Q: The target is a HAD family hydrolase from Myroides: MRVSFDFDGTLTEAEVAQYAKELTNKGIDVFIVTGRYNELLCAMNGGGSNDDLFLLADKIGITHKHIIFTNRADKSYTIGGSGLIWHLDDDLNALNDINRYSDVKGIWIGEDNWKEQCDKLIKEASI

The starting minibinder is: MEEAVKEVKKLAKEAVKEGKEAKSTEELKDVGNKYVSEIVKAAEKTDDPKKAAEVMYNEGALLLLFIVINVLRLKGHDNIADAMEEQLEKMRQ

Backbone model:
Amino acid sequence: MRVSFDFDGTLTEAEVAQYAKELTNKGIDVFIVTGRYNELLCAMNGGGSNDDLFLLADKIGITHKHIIFTNRADKSYTIGGSGLIWHLDDDLNALNDINRYSDVKGIWIGEDNWKEQCDKLIKEASI
Amino acid sequence: MEEAVKEVKKLAKEAVKEGKEAKSTEELKDVGNKYVSEIVKAAEKTDDPKKAAEVMYNEGALLLLFIVINVLRLKGHDNIADAMEEQLEKMRQ
Repeated sequence: MRVSFDFDGTLTEAEVAQYAKELTNKGIDVFIVTGRYNELLCAMNGGGSNDDLFLLADKIGITHKHIIFTNRADKSYTIGGSGLIWHLDDDLNALNDINRYSDVKGIWIGEDNWKEQCDKLIKEASI
Repeated sequence: MEEAVKEVKKLAKEAVKEGKEAKSTEELKDVGNKYVSEIVKAAEKTDDPKKAAEVMYNEGALLLLFIVINVLRLKGHDNIADAMEEQLEKMRQ
């Protein structure tokens, strides 16, 4: 089973990072899908850094190969047809595009029950 | 040249053309979603992912190449995605 989280405004919250770690420990394939520039484009664009992201991925147990940089492209291009169960994000515009253009369920972190929605979909996919 | 690579080349060329002809943000998103899906389907079948990345780069489909690599990785095709990414890095030097 495969799921994804945004980084900025999502995994940067401690309770979200803890949830992602719990999923990884259960053997769920957890990805980070971020609009950030990757290392190549950071270097070309004046030395922006993803060190914070890589450090958090290490703490959670997400392999760096499962950090997906969209380089500012719409996430729906990348997430559409991916086979992810859900994508959790704080950006409603990105979620609207994901839900409109793909079969992947976009879940907003601002929902009080976001974790219950994530868990429900994982349980349904495991049956 | 492998048939899957020929299909990738054809789709990349078409995507670049249709992207240039798009007249709105919505049209561009529709073009992007269509061609990403079709190119991923072809690339999943290839025995030569480095050549597939090379033809996409040479057709000027660099943004699509980044996205296709990402989708292949999300779909669990790490070996294909790694090979295409390696070729992309080589060609951008």

A: Every structure and binding outcome here is predicted, not measured.

Q: The binder's Asn33, on helix 2, rests against the target's Tyr77 and Tyr101. How would you tag the prediction for N33H: better, worse or tie?

A: Better, by a wide margin, so N33H enters the running best. His33 keeps both tyrosine contacts and also touches and hydrogen-bonds to the target's Ser76. Its ring probably suits this spot by offering a flat face and polar nitrogens together.

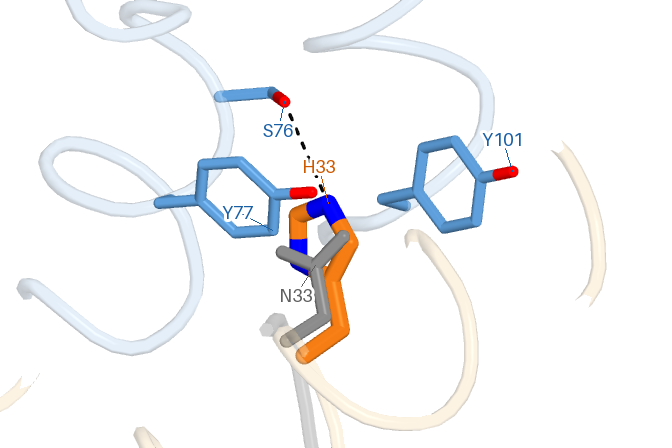
N33H is shown with the old side chain gray, the new one orange, and the target's Ser76, Tyr77 and Tyr101 blue. These views use one predicted model apiece and draw its polar contacts as dashes; some don't hold up in repeat predictions, and the text doesn't count them.

Q: The binder's Leu74, on helix 4, sits among the target's Phe31, Val33, Ile68, Thr78, Ser82 and Leu84, with a backbone hydrogen bond to Arg2. Does L74Y improve predicted binding over the running best?

A: No, it declines sharply. The binder can no longer be placed reliably on the target. Tyrosine may be too bulky for this largely hydrophobic pocket.

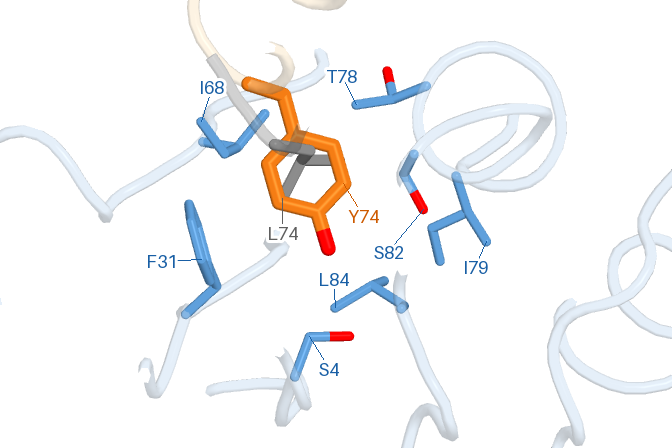
L74Y is shown with the target's Phe31, Ile68, Thr78 and Leu84.

Q: The binder's Asn70, also on helix 4, touches the target's Ile68 and Thr78 and hydrogen-bonds to the backbone of Phe69. Does N70Y improve recognition?

A: No, predicted recognition worsens greatly. Tyr70 meets the target's Ile68 and Phe69 and hydrogen-bonds to Asn38, but loses the backbone bond and the Thr78 contact. The small amide likely fits against the target's main chain in a way the ring cannot.

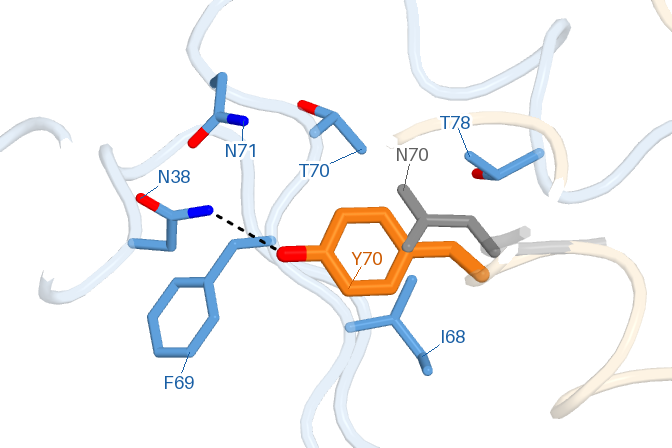
N70Y is shown with the target's Asn38, Ile68, Phe69 and Thr78.

Q: Claim: L74F, replacing the binder's leucine in the pocket around the target's Phe31, beats the running best. Agree or disagree?

A: Disagree; it is predicted to bind far worse. Phe74 reaches the same target residues, but the binder's Lys75 loses contact with the target's Ser82, and the binder's Asp78 loses a hydrogen bond to the target's His66. Since both aromatics fare badly, bulk seems a likelier problem than tyrosine's hydroxyl.

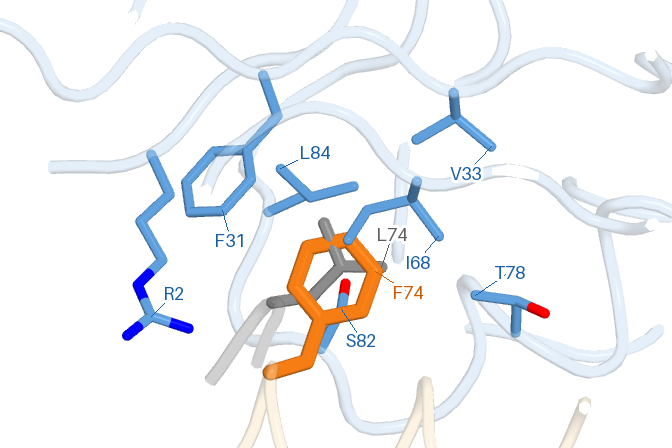
L74F is shown with the target's Arg2, Phe31, Ile68 and Ser82.

Q: Tell me whether L74I, in that same pocket, leaves binding better or worse than the running best.

A: Better in the prediction, and L74I is carried forward with N33H. Ile74 retains the target's Phe31, Ile68, Ser82 and Leu84 and the backbone bond to Arg2, while giving up Val33 and Thr78. The binder's Phe66 now meets the target's Phe69. Isoleucine's shape may let the helix settle more comfortably.

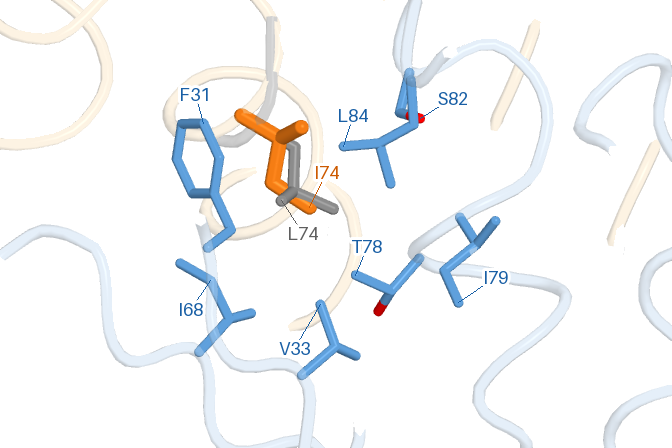
L74I is shown with the target's Phe31, Ile68, Ser82 and Leu84.

Q: The binder's Ile67, on helix 4, leans on the target's Tyr77. What would you expect from I67M?

A: Expect much weaker binding. Met67 still touches Tyr77, and the binder's Asn70 even gains a hydrogen bond to the target's Thr78, so the contacts do not explain the drop.

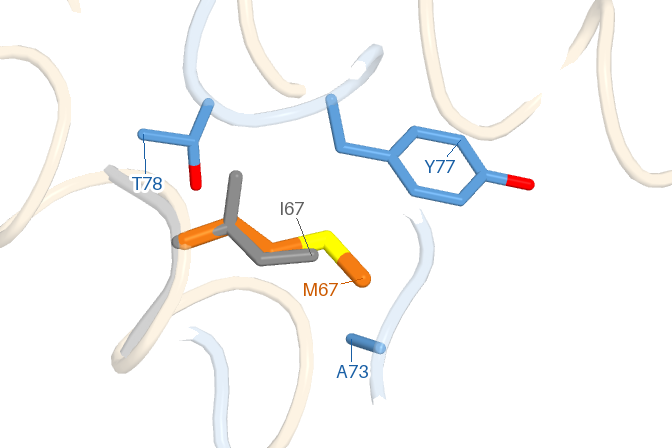
I67M is shown with the target's Ala73, Tyr77 and Thr78.

Q: The binder's Gly32, on helix 2, only grazes the target's Tyr77. Is G32I better, worse or a tie?

A: Better, as predicted binding goes, so G32I joins N33H and L74I in the running best. Ile32 lies against Tyr77, and the binder's Lys29 now does too. The added hydrocarbon probably covers more of the ring.

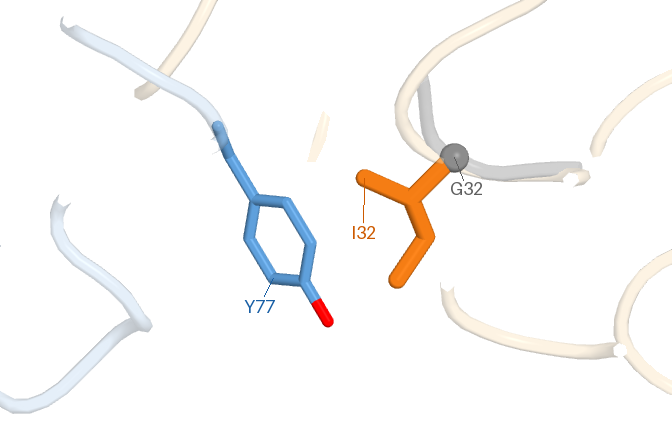
G32I is shown with the target's Tyr77.

Q: The binder's His33 hydrogen-bonds to the target's Ser76 and touches Tyr77 and Tyr101. Does the H33E design improve on the running best?

A: No, predicted binding declines steeply. Glu33 keeps only Tyr77, and the binder's Asn70 loses the target's Thr78. A carboxylate is probably a poor substitute for a ring beside these tyrosines.

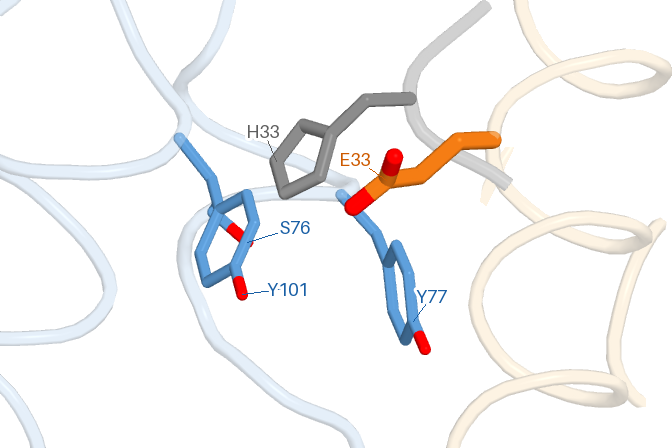
H33E is shown with the target's Ser76, Tyr77 and Tyr101.

Q: The binder's Val36, on helix 2, just brushes the target's Tyr77. Does V36F confer improved recognition?

A: No, modelled recognition is far worse, and no dependable binding arrangement emerges. There may be no room for so large a side chain.

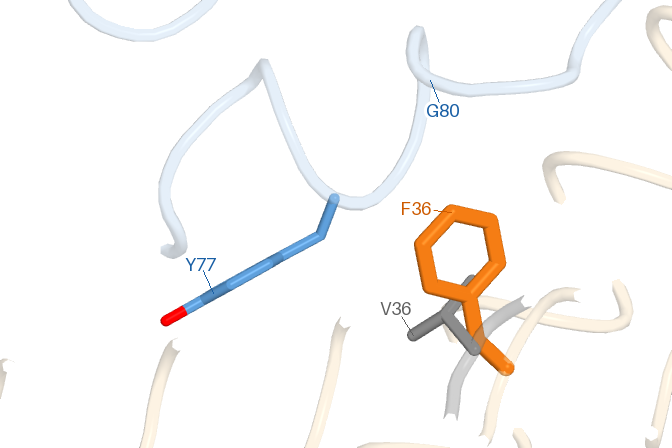
V36F is shown with the target's Tyr77 and Gly80.

Q: The binder's Glu89, on helix 5, scarcely reaches the target's Leu40. Claim: E89A binds better than the running best. Agree or disagree?

A: Disagree; predicted binding is about equal, and the mutation is not kept. Ala89 has no consistent target contact, suggesting this position contributes little.

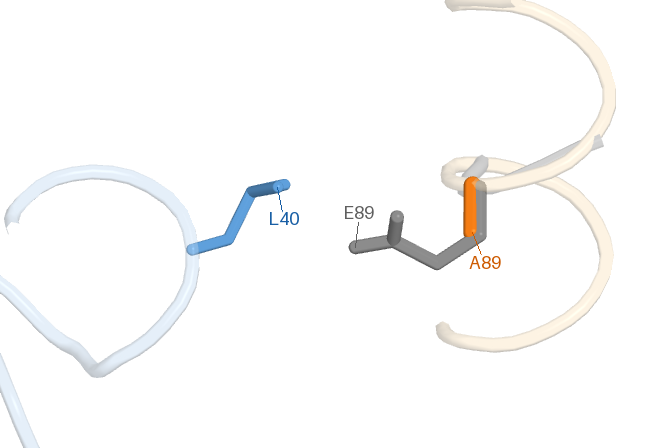
E89A is shown with the target's Leu40.

Q: The binder's Ile32 lies against the target's Tyr77. Does I32R leave binding better or worse?

A: Neither; computed binding looks about equal, so Ile32 stays. Arg32 both rests on Tyr77 and hydrogen-bonds to it. Its long side chain may supply cover much as isoleucine does.

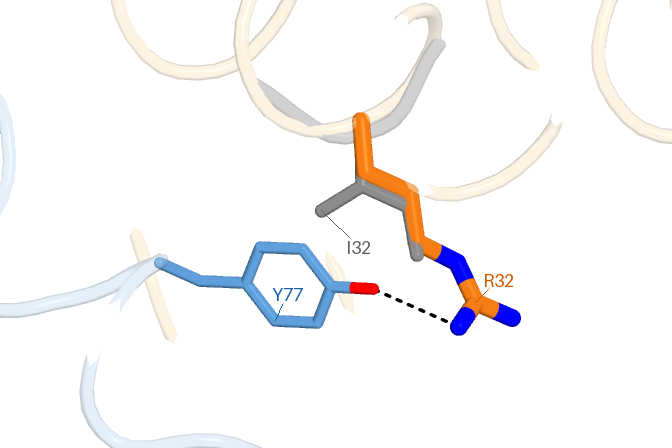
I32R is shown with the target's Tyr77.

Q: The binder's Asn70 touches the target's Ile68 and Thr78 and bonds to the Phe69 backbone. What would you expect from N70D?

A: Expect weaker binding. Asp70 retains only Ile68, which the binder's Arg73 stops touching. Aspartate has a similar size but lacks the amide's hydrogen-bond donor, so, as with tyrosine, the missing backbone bond is a plausible cause.

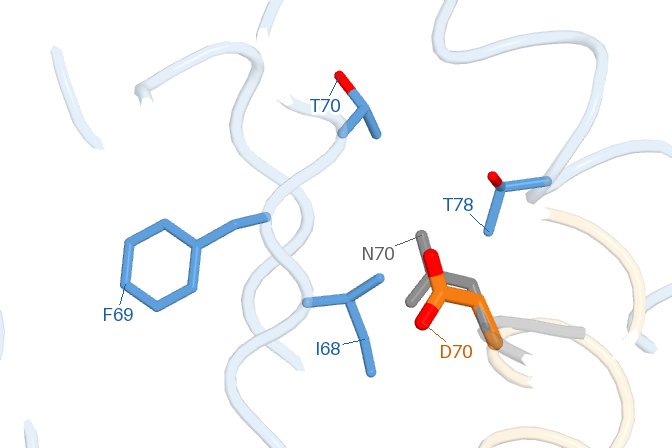
N70D is shown with the target's Ile68, Phe69 and Thr78.

Q: The binder's Ile74 nestles among the target's Phe31, Ile68, Ser82 and Leu84. Tag the prediction for I74E: better, worse or tie.

A: Worse, by a long way, with no trustworthy placement of the binder. Burying a charge among these hydrophobic side chains is probably too costly.

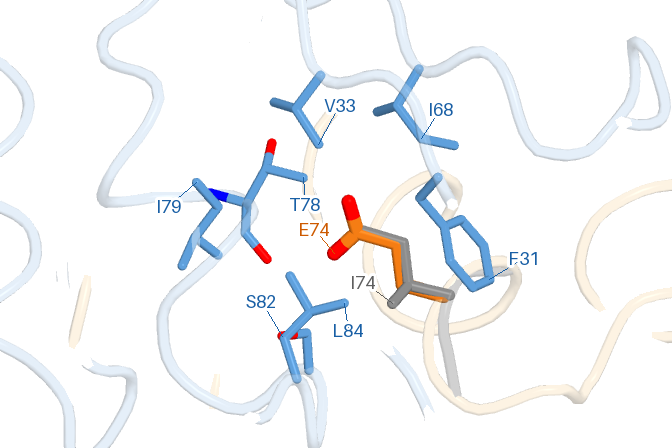
I74E is shown with the target's Phe31, Ile68, Ser82 and Leu84.

Q: H33N restores the binder's starting residue where histidine meets the target's Ser76, Tyr77 and Tyr101. Does binding improve over the running best?

A: No, predicted binding declines. Asn33 holds both tyrosines but loses Ser76, which supports the idea that reaching this serine is part of histidine's advantage.

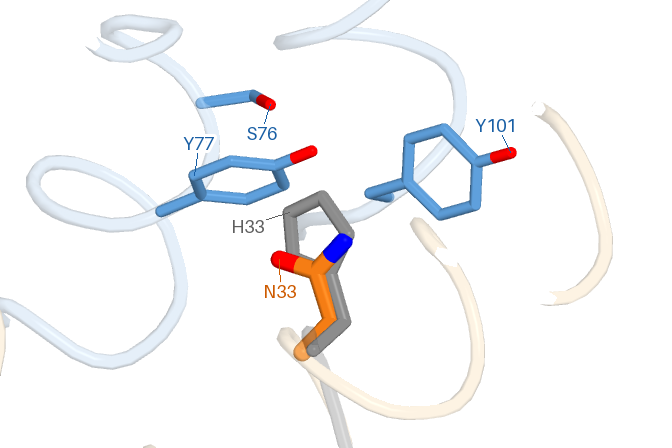
H33N is shown with the target's Ser76, Tyr77 and Tyr101.

Q: Does H33L, replacing the same histidine beside that serine and those tyrosines, improve recognition?

A: No, recognition is predicted to worsen. Leu33 also keeps the target's tyrosines and misses Ser76, although the binder's Lys29 now bonds to it. Hydrophobic contact alone apparently cannot replace the polar ring.

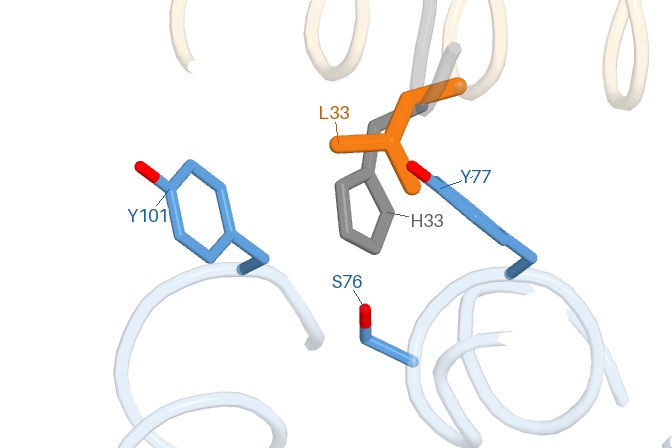
H33L is shown with the target's Ser76, Tyr77 and Tyr101.

Q: In the running best, the binder's Asp82, on helix 5, makes only glancing contact with the target's Lys65. Claim: D82Q is an improvement. Agree or disagree?

A: Disagree; the prediction is about equal, so Asp82 stays. Gln82 finds no stable partner on the target, and the charge here seems to matter little.

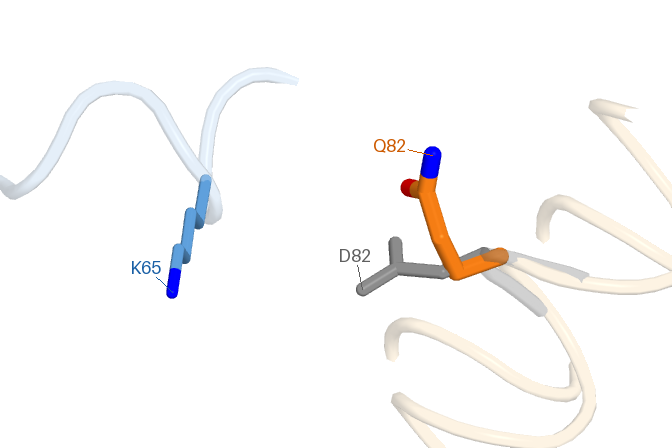
D82Q is shown with the target's Lys65.

Q: The binder's Lys29, on helix 2, lies along the target's Tyr77 and Tyr101 and forms a salt bridge with Asp97. Tell me whether K29M leaves binding better or worse.

A: Neither; modelled binding looks about equal, and Lys29 stays. Met29 preserves both tyrosine contacts without the salt bridge, so covering the rings may matter more than the charge.

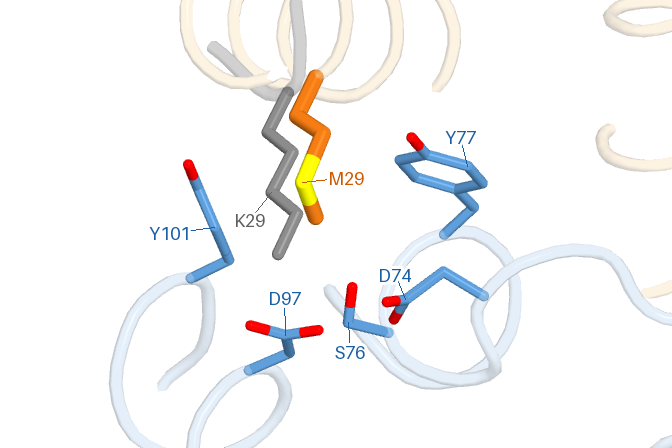
K29M is shown with the target's Tyr77, Asp97 and Tyr101.

Q: Which design is best overall?

A: G32I/N33H/L74I, which has a confidently modelled interface and is predicted to bind far better than the start. Its sequence is: MEEAVKEVKKLAKEAVKEGKEAKSTEELKDVIHKYVSEIVKAAEKTDDPKKAAEVMYNEGALLLLFIVINVLRIKGHDNIADAMEEQLEKMRQ

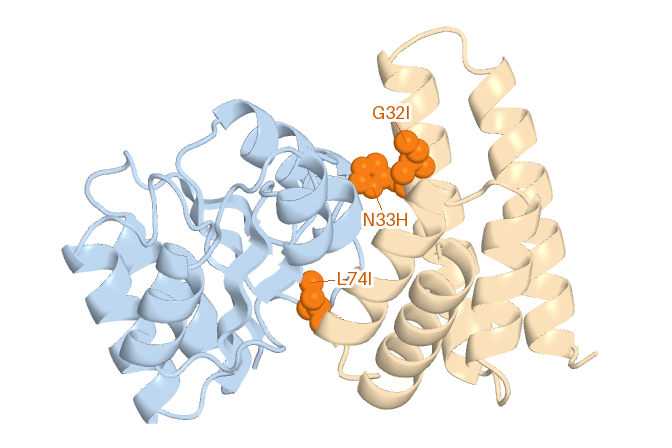
The final complex is shown with the target pale blue, the binder pale orange and the G32I/N33H/L74I side chains as orange spheres.

Q: What does this target want from a binder?

A: The predictions favor a close fit from helices 2 and 4. On the binder's helix 2, they favor histidine at 33, which reaches the target's Ser76 as well as Tyr77 and Tyr101. Isoleucine or arginine at 32 and lysine or methionine at 29 add cover for Tyr77. The binder's Glu26 pairs with the target's Arg100, though no mutation tests its worth.

On the binder's helix 4, they favor isoleucine at 74 for the hydrophobic pocket, asparagine at 70 for the target's Phe69 backbone, and isoleucine over methionine at 67. The mutations at 82 and 89 on helix 5 make little difference.

The predictions argue against aromatics or glutamate at 74, tyrosine or aspartate at 70, phenylalanine at 36, and glutamate, asparagine or leucine at 33.